# A minibinder for a Suppressor of fused-like domain

Our target was a Suppressor of fused-like domain-containing protein from Pseudomonadota, possibly a single domain of it. The site centered on a strand open to backbone pairing, with helices nearby offering both hydrophobic and charged side chains.

Here is the target: MENFNPNASYAERLKCASESRREHLQACFSGPFYALTSMMGPMNDGPDWPSNAAWLAFGHGDTAGIISDGLSDPWTNTKLSSNGLGLEVFVNSPDVAFLEDNPMAIADTWLFPMIAEISHTLAMYPRLCDKLRAGNLLSLRFNIEHIKDGRGLVGVLLHIPPKMRSLPMAQGEVSLVAATLLTTEELRWLVGKGDSGRAQLHHLLNKVGVGQLSLARRDSVLPSVVEAS

And here is the starting minibinder, 87 residues long: MSGLSLSEVKRLLEKYPSPNFVVAISQLRKGEPFTPMAIKGVKSEEELLEKLRELSFLYNEIYVEYDGKIFYAKDGKVKLLEKREKR

In silico complex, binder last:
């Protein structure tokens, strides 16, 4: 935060934020990162983001990932230091290959519409960002053509991993939000369970090692009634 | 350190062809390597040039090929570097 310059132009502040963010992402995911952007805005007449709708694609171990790269950009309507929505959101999957010789191919996978819908929703509803930054877990439901439950809905669980909370970026602290694709059974189970249900499901997801991963197909982590007895 | 020659730009832009998105090559900070960038949903040259102008405040340099033309963007300005012959 000591790098804030109140006389800097918006373009200078944007660049500073983006560069600082990239450095922290390299520490978290080992890069390299490849830029993605879209001319298509959110469902409204333009992006609800502080500046541009943008993402970074990356390989991470045996997985491929996409992280938003603009939800934490500074707001244009203030000269005060700002970190936009204070977070970026990512998805990781072992079911998508990251191709070193064609890294842009990830933009045509199901990961992209998934991360785009999550990013747009967070930008549209800033109170959800406030809840995440306060330490709450969230579940969101979408209609994503490539991945649907029997009702045409796809569910995700959002949380901030402890090592990714409040990273000290140049324009303010930013947290990285992990998105985990839920099974239909898990999504249905969460109905009416509130914060404690989301915490219980997150714990179960972590026990099987998928707490920060999205798999196109997997069994529910919920105990069966027969197995639990 | 310095920008790319036109031959280097052409070589890099030809490396990642796709019918589904426009490929640019960009350098985030002066002195860093140029890397590919995917731009989805481009429907016209006019909107692409406006997007490049905006991105040129974030990225130090950007090159893109669209509809047989190679454009360059830096510091809020976009210019045409080359127009290829039509087939």
């Amino acid at each position: 935060m000591e790098n804030f310059n109140p006389n800097a132009s918006y373009a200078e502040r944007l660049k500073c934020a983006s560069e600082s963010r990239r450095e922290h992402l390299q520490a978290c995911f080992s890069g390299p990162f490849y830029a993605l952007t879209s001319m298509m805005g959110p469902m409204n007449d333009g992006p609800d983001w502080p500046s541009n709708a943008a993402w970074l694609a990356f390989g991470h171990g045996d997985t491929a990932g996409i992280i938003s790269d603009g939800l934490s950009d500074p707001w244009t309507n203030t000269k005060l230091s700002s970190n936009g929505l204070g977070l970026e959101v990512f998805v990781n999957s072992p079911d998508v290959a990251f191709l070193e010789d064609n890294p842009m191919a990830i933009a045509d996978t199901w990961l992209f519409p998934m991360i785009a819908e999550i990013s747009h929703t967070l930008a549209m509803y800033p109170r959800l960002c406030d809840k995440l930054r306060a330490g709450n877990l969230l579940s969101l439901r979408f209609n994503i053509e490539h991945i649907k439950d029997g009702r045409g809905l796809v569910g995700v669980l959002l949380h901030i991993p402890p090592k990714m909370r409040s990273l000290p970026m140049a324009q303010g602290e930013v947290s990285l939000v992990a998105a985990t694709l839920l099974t239909t059974e898990e999504l249905r189970w969460l109905v009416g369970k509130g914060d404690s249900g989301r915490a219980q499901l997150h714990h179960l997801l972590n026990k099987v090692g998928v707490g920060q991963l999205s798999l196109a197909r997997r069994d529910s982590v919920l105990p069966s009634v027969v197995e639990a007895s | 350190m310095s920008g790319l020659s036109l031959s280097e730009v052409k070589r890099l832009l030809e490396k990642y062809p796709s019918p589904n998105f426009v490929v640019a090559i960009s350098q985030l900070r002066k002195g860093e390597p140029f890397t590919p960038m995917a731009i989805k949903g481009v429907k016209s040259e006019e909107e692409l040039l406006e997007k490049l102008r905006e991105l040129s405040f974030l990225y130090n340099e950007i090159y893109v090929e669209y509809d047989g033309k190679i454009f360059y963007a830096k510091d809020g300005k976009v210019k045409l570097l080359e127009k290829r012959e039509k087939r």

All the structures and binding effects you will meet were computed, and none was measured.

In the starting model, the binder's second strand paired with the target backbone at A35, T37 and M39. Binder loops reached the target helices around E19 and M104, while the binder's second helix touched target A11, L14, T37 and M39. Each design made one change to the best design so far, which I'll call the parent.

## The paired strand and its surroundings

Let's begin in the binder's second strand with A38T, which ranked far worse than the parent. Alanine had hydrogen-bonded through its backbone to target A35 and T37 and rested against M104. Threonine kept all that and reached target L36, but binder K40 lost its salt bridge to target D108, and binder N20 lost its packing there. A larger, partly polar side chain may have sat awkwardly in this hydrophobic spot.

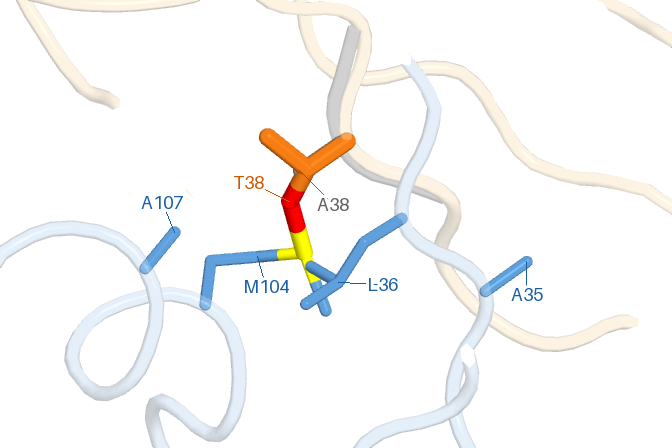
A38T beside target A35, L36, M104 and A107, with the old side chain in gray, the new one in orange and target residues in blue. In every panel, a dashed line is a polar contact in that particular model; the text follows the consensus of the predictions, so the two can differ.

A38I, at the same position, was a poorer predicted binder. Isoleucine preserved the pairing and traded target M104 for L36, P103 and A107. Although new hydrogen bonds appeared elsewhere, binder K40 lost its links to target A107 and D108. The extra bulk plausibly disturbed this neighbor even without a polar group.

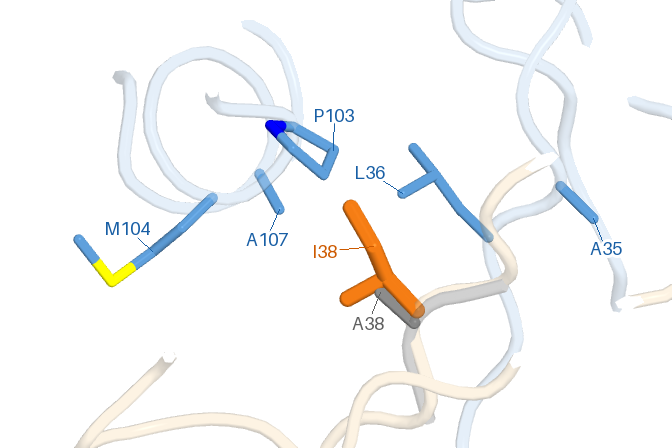
A38I with target A35, L36, P103, M104 and A107.

Over in the binder's second helix, F57E was predicted to diminish binding. Phenylalanine had leaned on target A11, whereas glutamate only grazed A11 and K15, forming no salt bridge. Binder L58 picked up contact with target K15, but that apparently did not replace the hydrophobic cover from the ring.

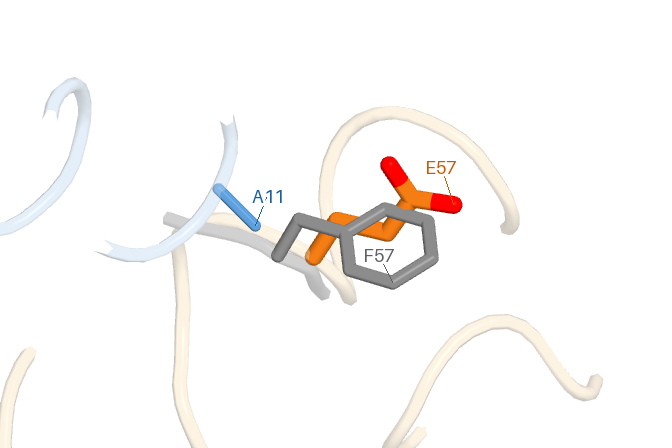
F57E next to target A11.

Back on the strand, I39M left the ranking about where it was. Isoleucine had touched target T37 and M39, and the new methionine kept only T37. The salt bridge from binder R29 to target E23 also disappeared. Another hydrophobic side chain seemed acceptable here, but the parent stayed.

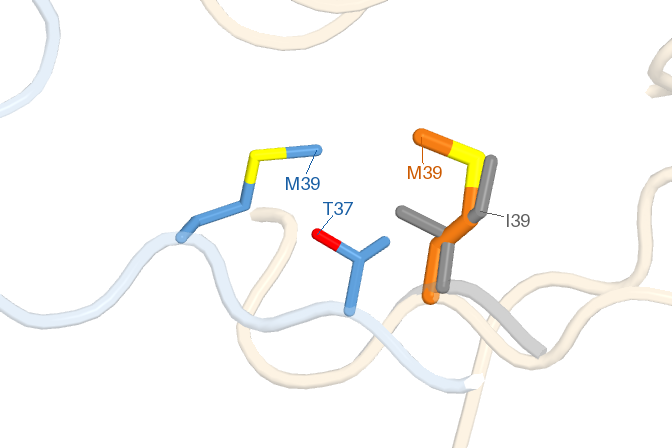
The binder's I39M change beside target T37 and M39.

With I39P, the modelled interaction got much weaker. Where isoleucine had lain against target T37 and M39, there was now no reliable pose to inspect. Proline lacks an amide hydrogen and restricts the backbone, so it may have distorted the pairing strand.

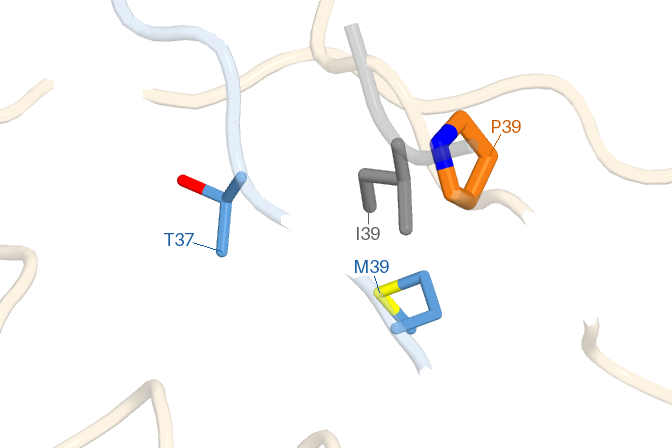
I39P, shown with target T37 and M39.

M37S, on the same strand, brought a large predicted loss. Methionine had covered target A35, and with serine the complex could not be modelled with confidence. I can only infer that a short polar side chain removed packing that supported the interface or the binder's own fold.

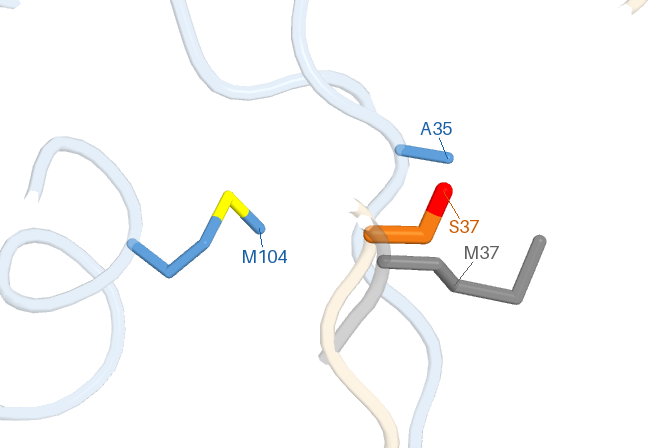
M37S near target A35 and M104.

In the loop after the strand, V42I ranked worse. Both valine and isoleucine contacted target M39. Farther away, binder L58 gained contact with target K15 and binder R29 lost its bridge to target E23. That bridge had also gone in I39M without a penalty, so the contacts offered no clear explanation.

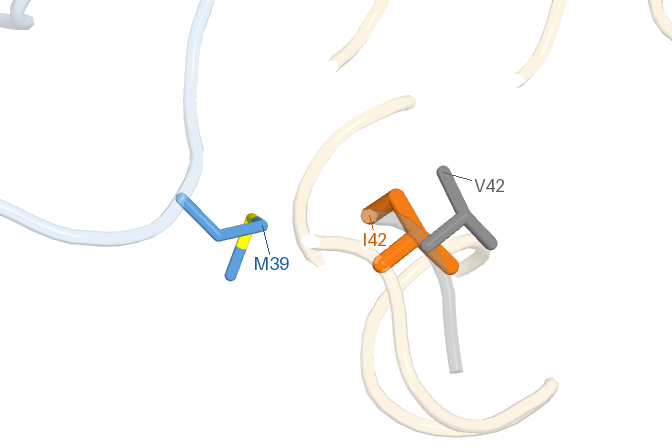
V42I alongside target M39.

Y59K, in the loop following the binder's second helix, made a far poorer predicted binder. Tyrosine had only brushed target K15, R22 and A35, but lysine placed a positive charge close to R22. Repulsion was a likely cause, a reminder that a residue with little direct contact can still feel nearby charges.

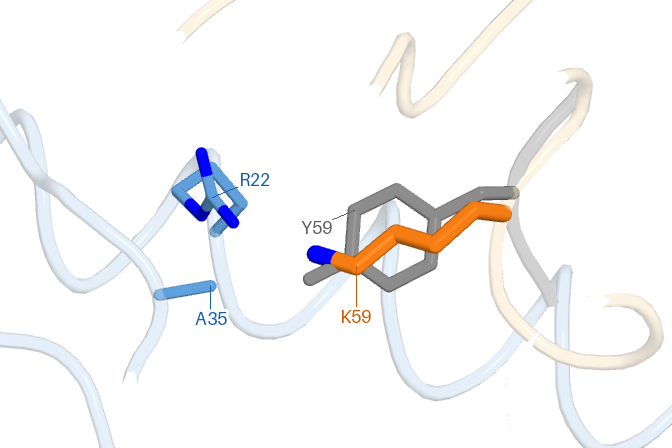
Y59K with target R22 and A35.

P36F, early in the pairing strand, made no appreciable difference to predicted binding. Like proline, phenylalanine sat against target Y34 and M104. It added a backbone hydrogen bond to target A35, and binder Y16 reached target M104. There seemed to be room for a ring, but the added contacts earned nothing and the change was set aside.

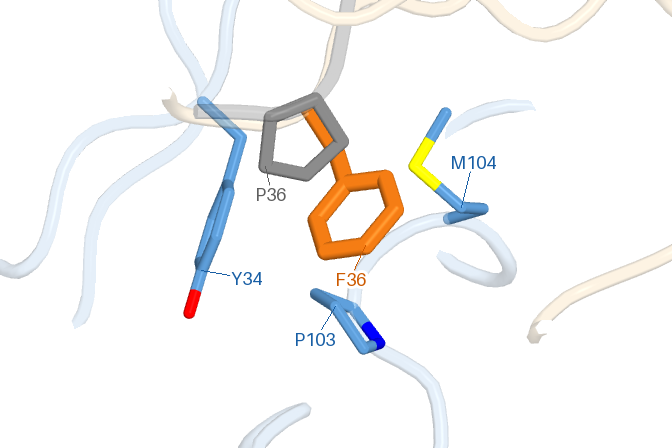
P36F among target Y34, P103 and M104.

Farther along that strand, K40H ranked level with the parent. Lysine had paired with the backbone of target T37 and M39, hydrogen-bonded to the A107 backbone, bridged to D108 and touched F112. Histidine retained the pairing and F112 and added S38, giving up A107 and D108. Among other shifts, binder F21 reached target F112 and binder K51 bonded to target N52, which may have compensated. Lysine stayed.

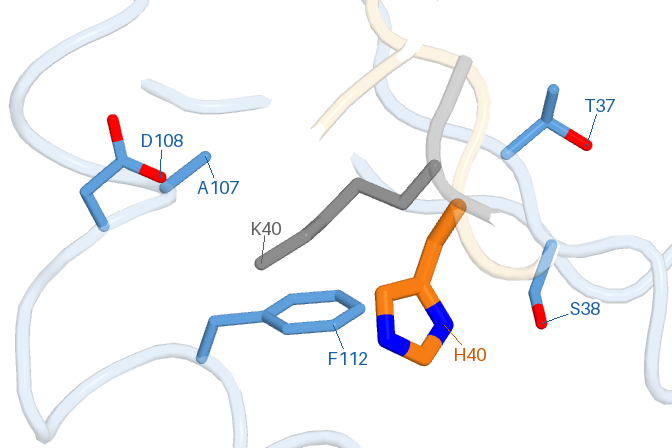
K40H with target T37, S38, A107, D108 and F112.

K40W gave a predicted loss. Tryptophan also held the backbone pairing and target F112 while dropping lysine's bonds to A107 and D108. Histidine had dropped those without cost, so their absence could hardly be the whole story. Perhaps the larger ring fitted less well, or lacked the compensating contacts seen with histidine.

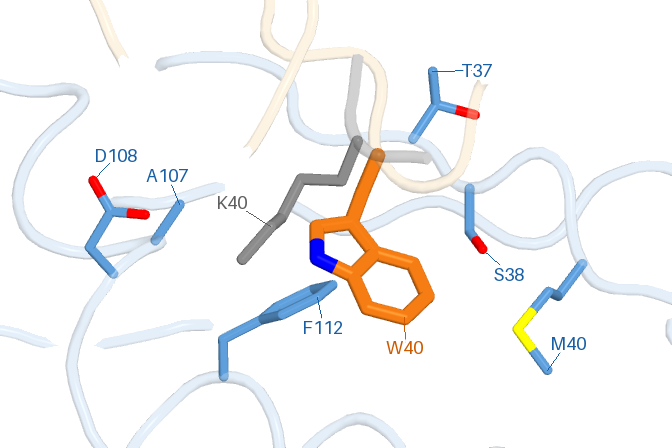
K40W with target T37, S38, M40, A107, D108 and F112.

Returning to the middle of the strand, A38F weakened the modelled interaction. The ring kept alanine's pairing and its contact with target M104, and added Y34, L36 and P103. However, binder P36 came away from target M104, binder N20 stopped packing against target D108, and binder K40 lost its bond to target A107. Every replacement of this alanine had unsettled its neighbors, suggesting limited room, though size alone did not explain why threonine fared worst.

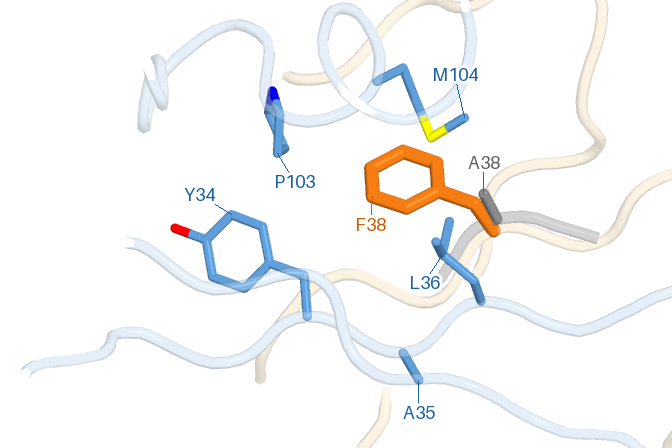
A38F surrounded by target Y34, A35, L36, P103 and M104.

## The binder's helices and flanking loops

E54R, in the binder's second helix, was predicted to boost binding, and this design became the parent. Glutamate had only skimmed target N52, and arginine merely skimmed M43 and N52, while the bridge from binder R29 to target E23 was lost. Those contacts did not account for the gain. Arginine's longer reach or opposite charge may have suited this stretch of the target.

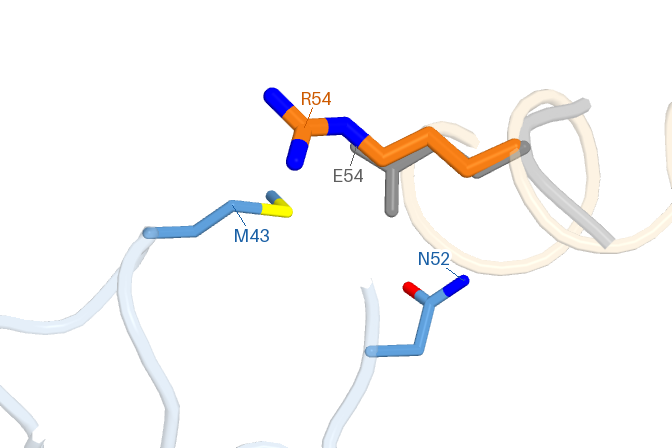
E54R near target M43 and N52.

On that background, the loop change L28Y ranked better and was carried forward too. Leucine had made only glancing contact with target S18 and R22. Tyrosine lay against E19 and R22 and hydrogen-bonded to S18 and to the backbone of S18 and E19. A ring tipped with a hydroxyl probably suited this polar helix because it could cover the carbon stems of charged side chains while also making hydrogen bonds.

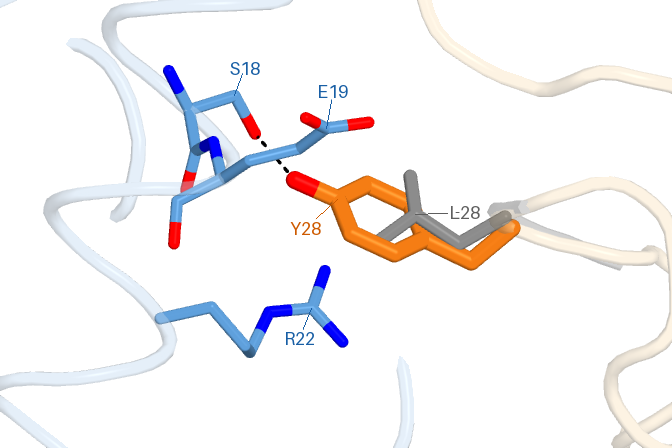
L28Y beside target S18, E19 and R22.

Next door, R29K left predicted binding essentially unchanged from the parent, which now carried Y28 and R54. Arginine and lysine both rested against target E19, so either long, positive side chain appeared to serve near this acidic residue. Arginine was retained.

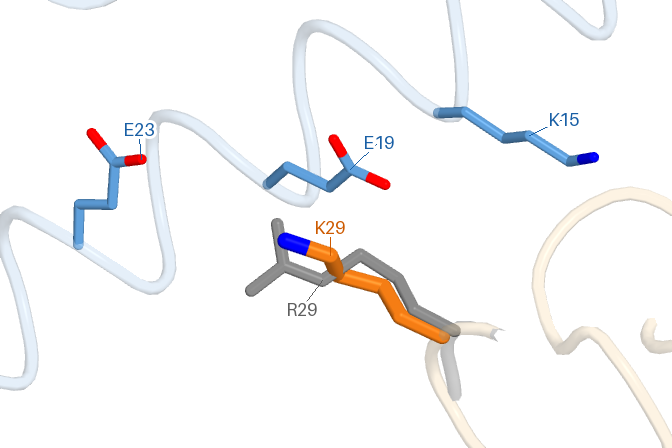
R29K with target K15, E19 and E23.

L55R, in the second helix, produced a poorer predicted binder. Leucine had been at the edge of contact with target T37 and N52, and arginine was similarly marginal with N52 and A54. The interface gave little explanation, though leucine might have helped the binder's own hydrophobic packing.

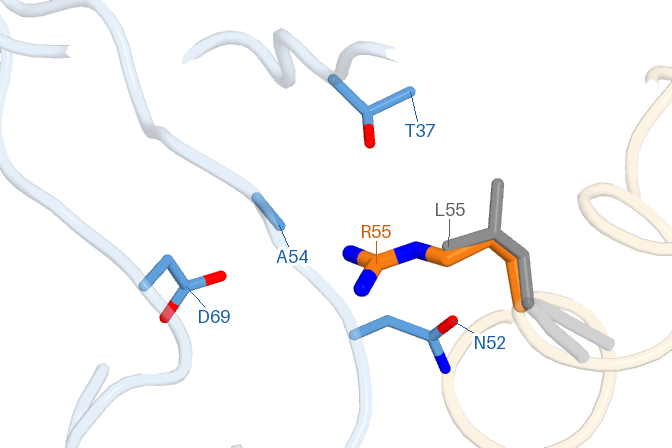
L55R near target T37, N52, A54 and D69.

F21H, in a binder loop, ranked about the same as the parent. Phenylalanine had nestled against target M104 and A107. Histidine kept M104 and hydrogen-bonded to target D108, while binder N20 lost its own bond to that aspartate. It looked like an even trade and was not kept.

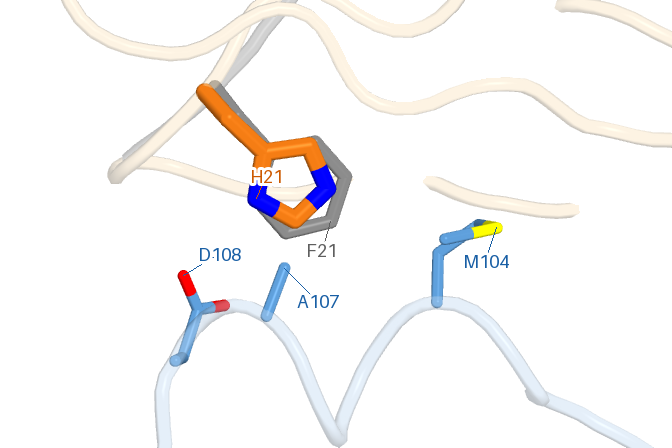
F21H alongside target M104, A107 and D108.

In the binder's first helix, E14D was neutral for predicted binding and was not adopted. Neither glutamate nor aspartate made steady contact with the target, which probably explained the indifference. A hydrogen bond that binder R54 made to the backbone of target S51 in this parent disappeared without evident cost.

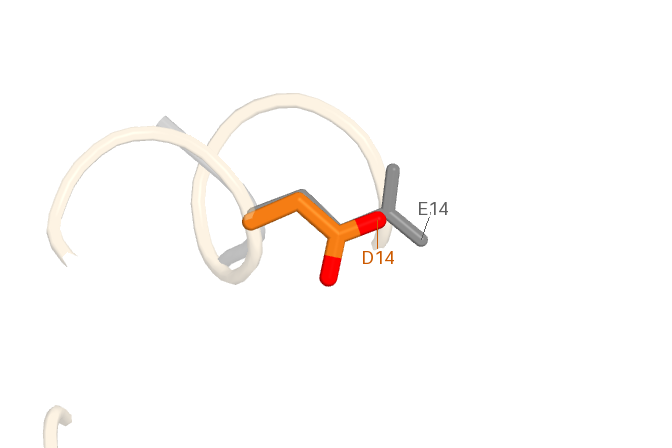
E14D, with no target residue close enough to be drawn.

## The interface as a whole

The best design combined E54R and L28Y. It ranked far better than the start, and its interface was predicted with confidence.

Here is its sequence: MSGLSLSEVKRLLEKYPSPNFVVAISQYRKGEPFTPMAIKGVKSEEELLEKLRRLSFLYNEIYVEYDGKIFYAKDGKVKLLEKREKR

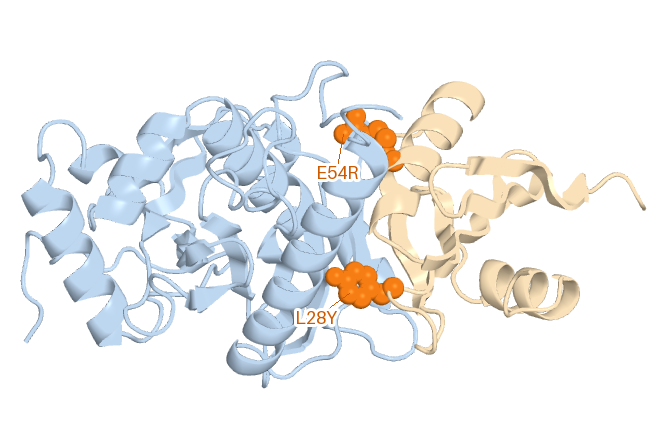
The whole final complex, with the target in pale blue, the binder in pale orange and the side chains that differ from the start as orange spheres.

So what did this target want from a binder? The predictions favored an intact strand, with binder A38 and K40 pairing to the backbone of target A35, T37 and M39. Along it, they preferred alanine at 38, methionine over serine at 37, and isoleucine or methionine at 39. Position 36 accepted proline or phenylalanine, and 40 accepted lysine or histidine.

Around that core, they favored binder V42 against target M39 and binder F57 against target A11, with phenylalanine or histidine at binder position 21 beside target M104. The predicted gains came at the flanks. Binder Y28 combined packing with hydrogen bonds on the target helix, next to a long, positive side chain at 29. Binder R54, in the final model, hydrogen-bonded to target N52 and the S51 backbone.

The predictions argued against larger side chains at binder positions 38 and 42, proline at 39, tryptophan at 40, charged replacements for L55 or F57, and a positive charge at 59, close to target R22.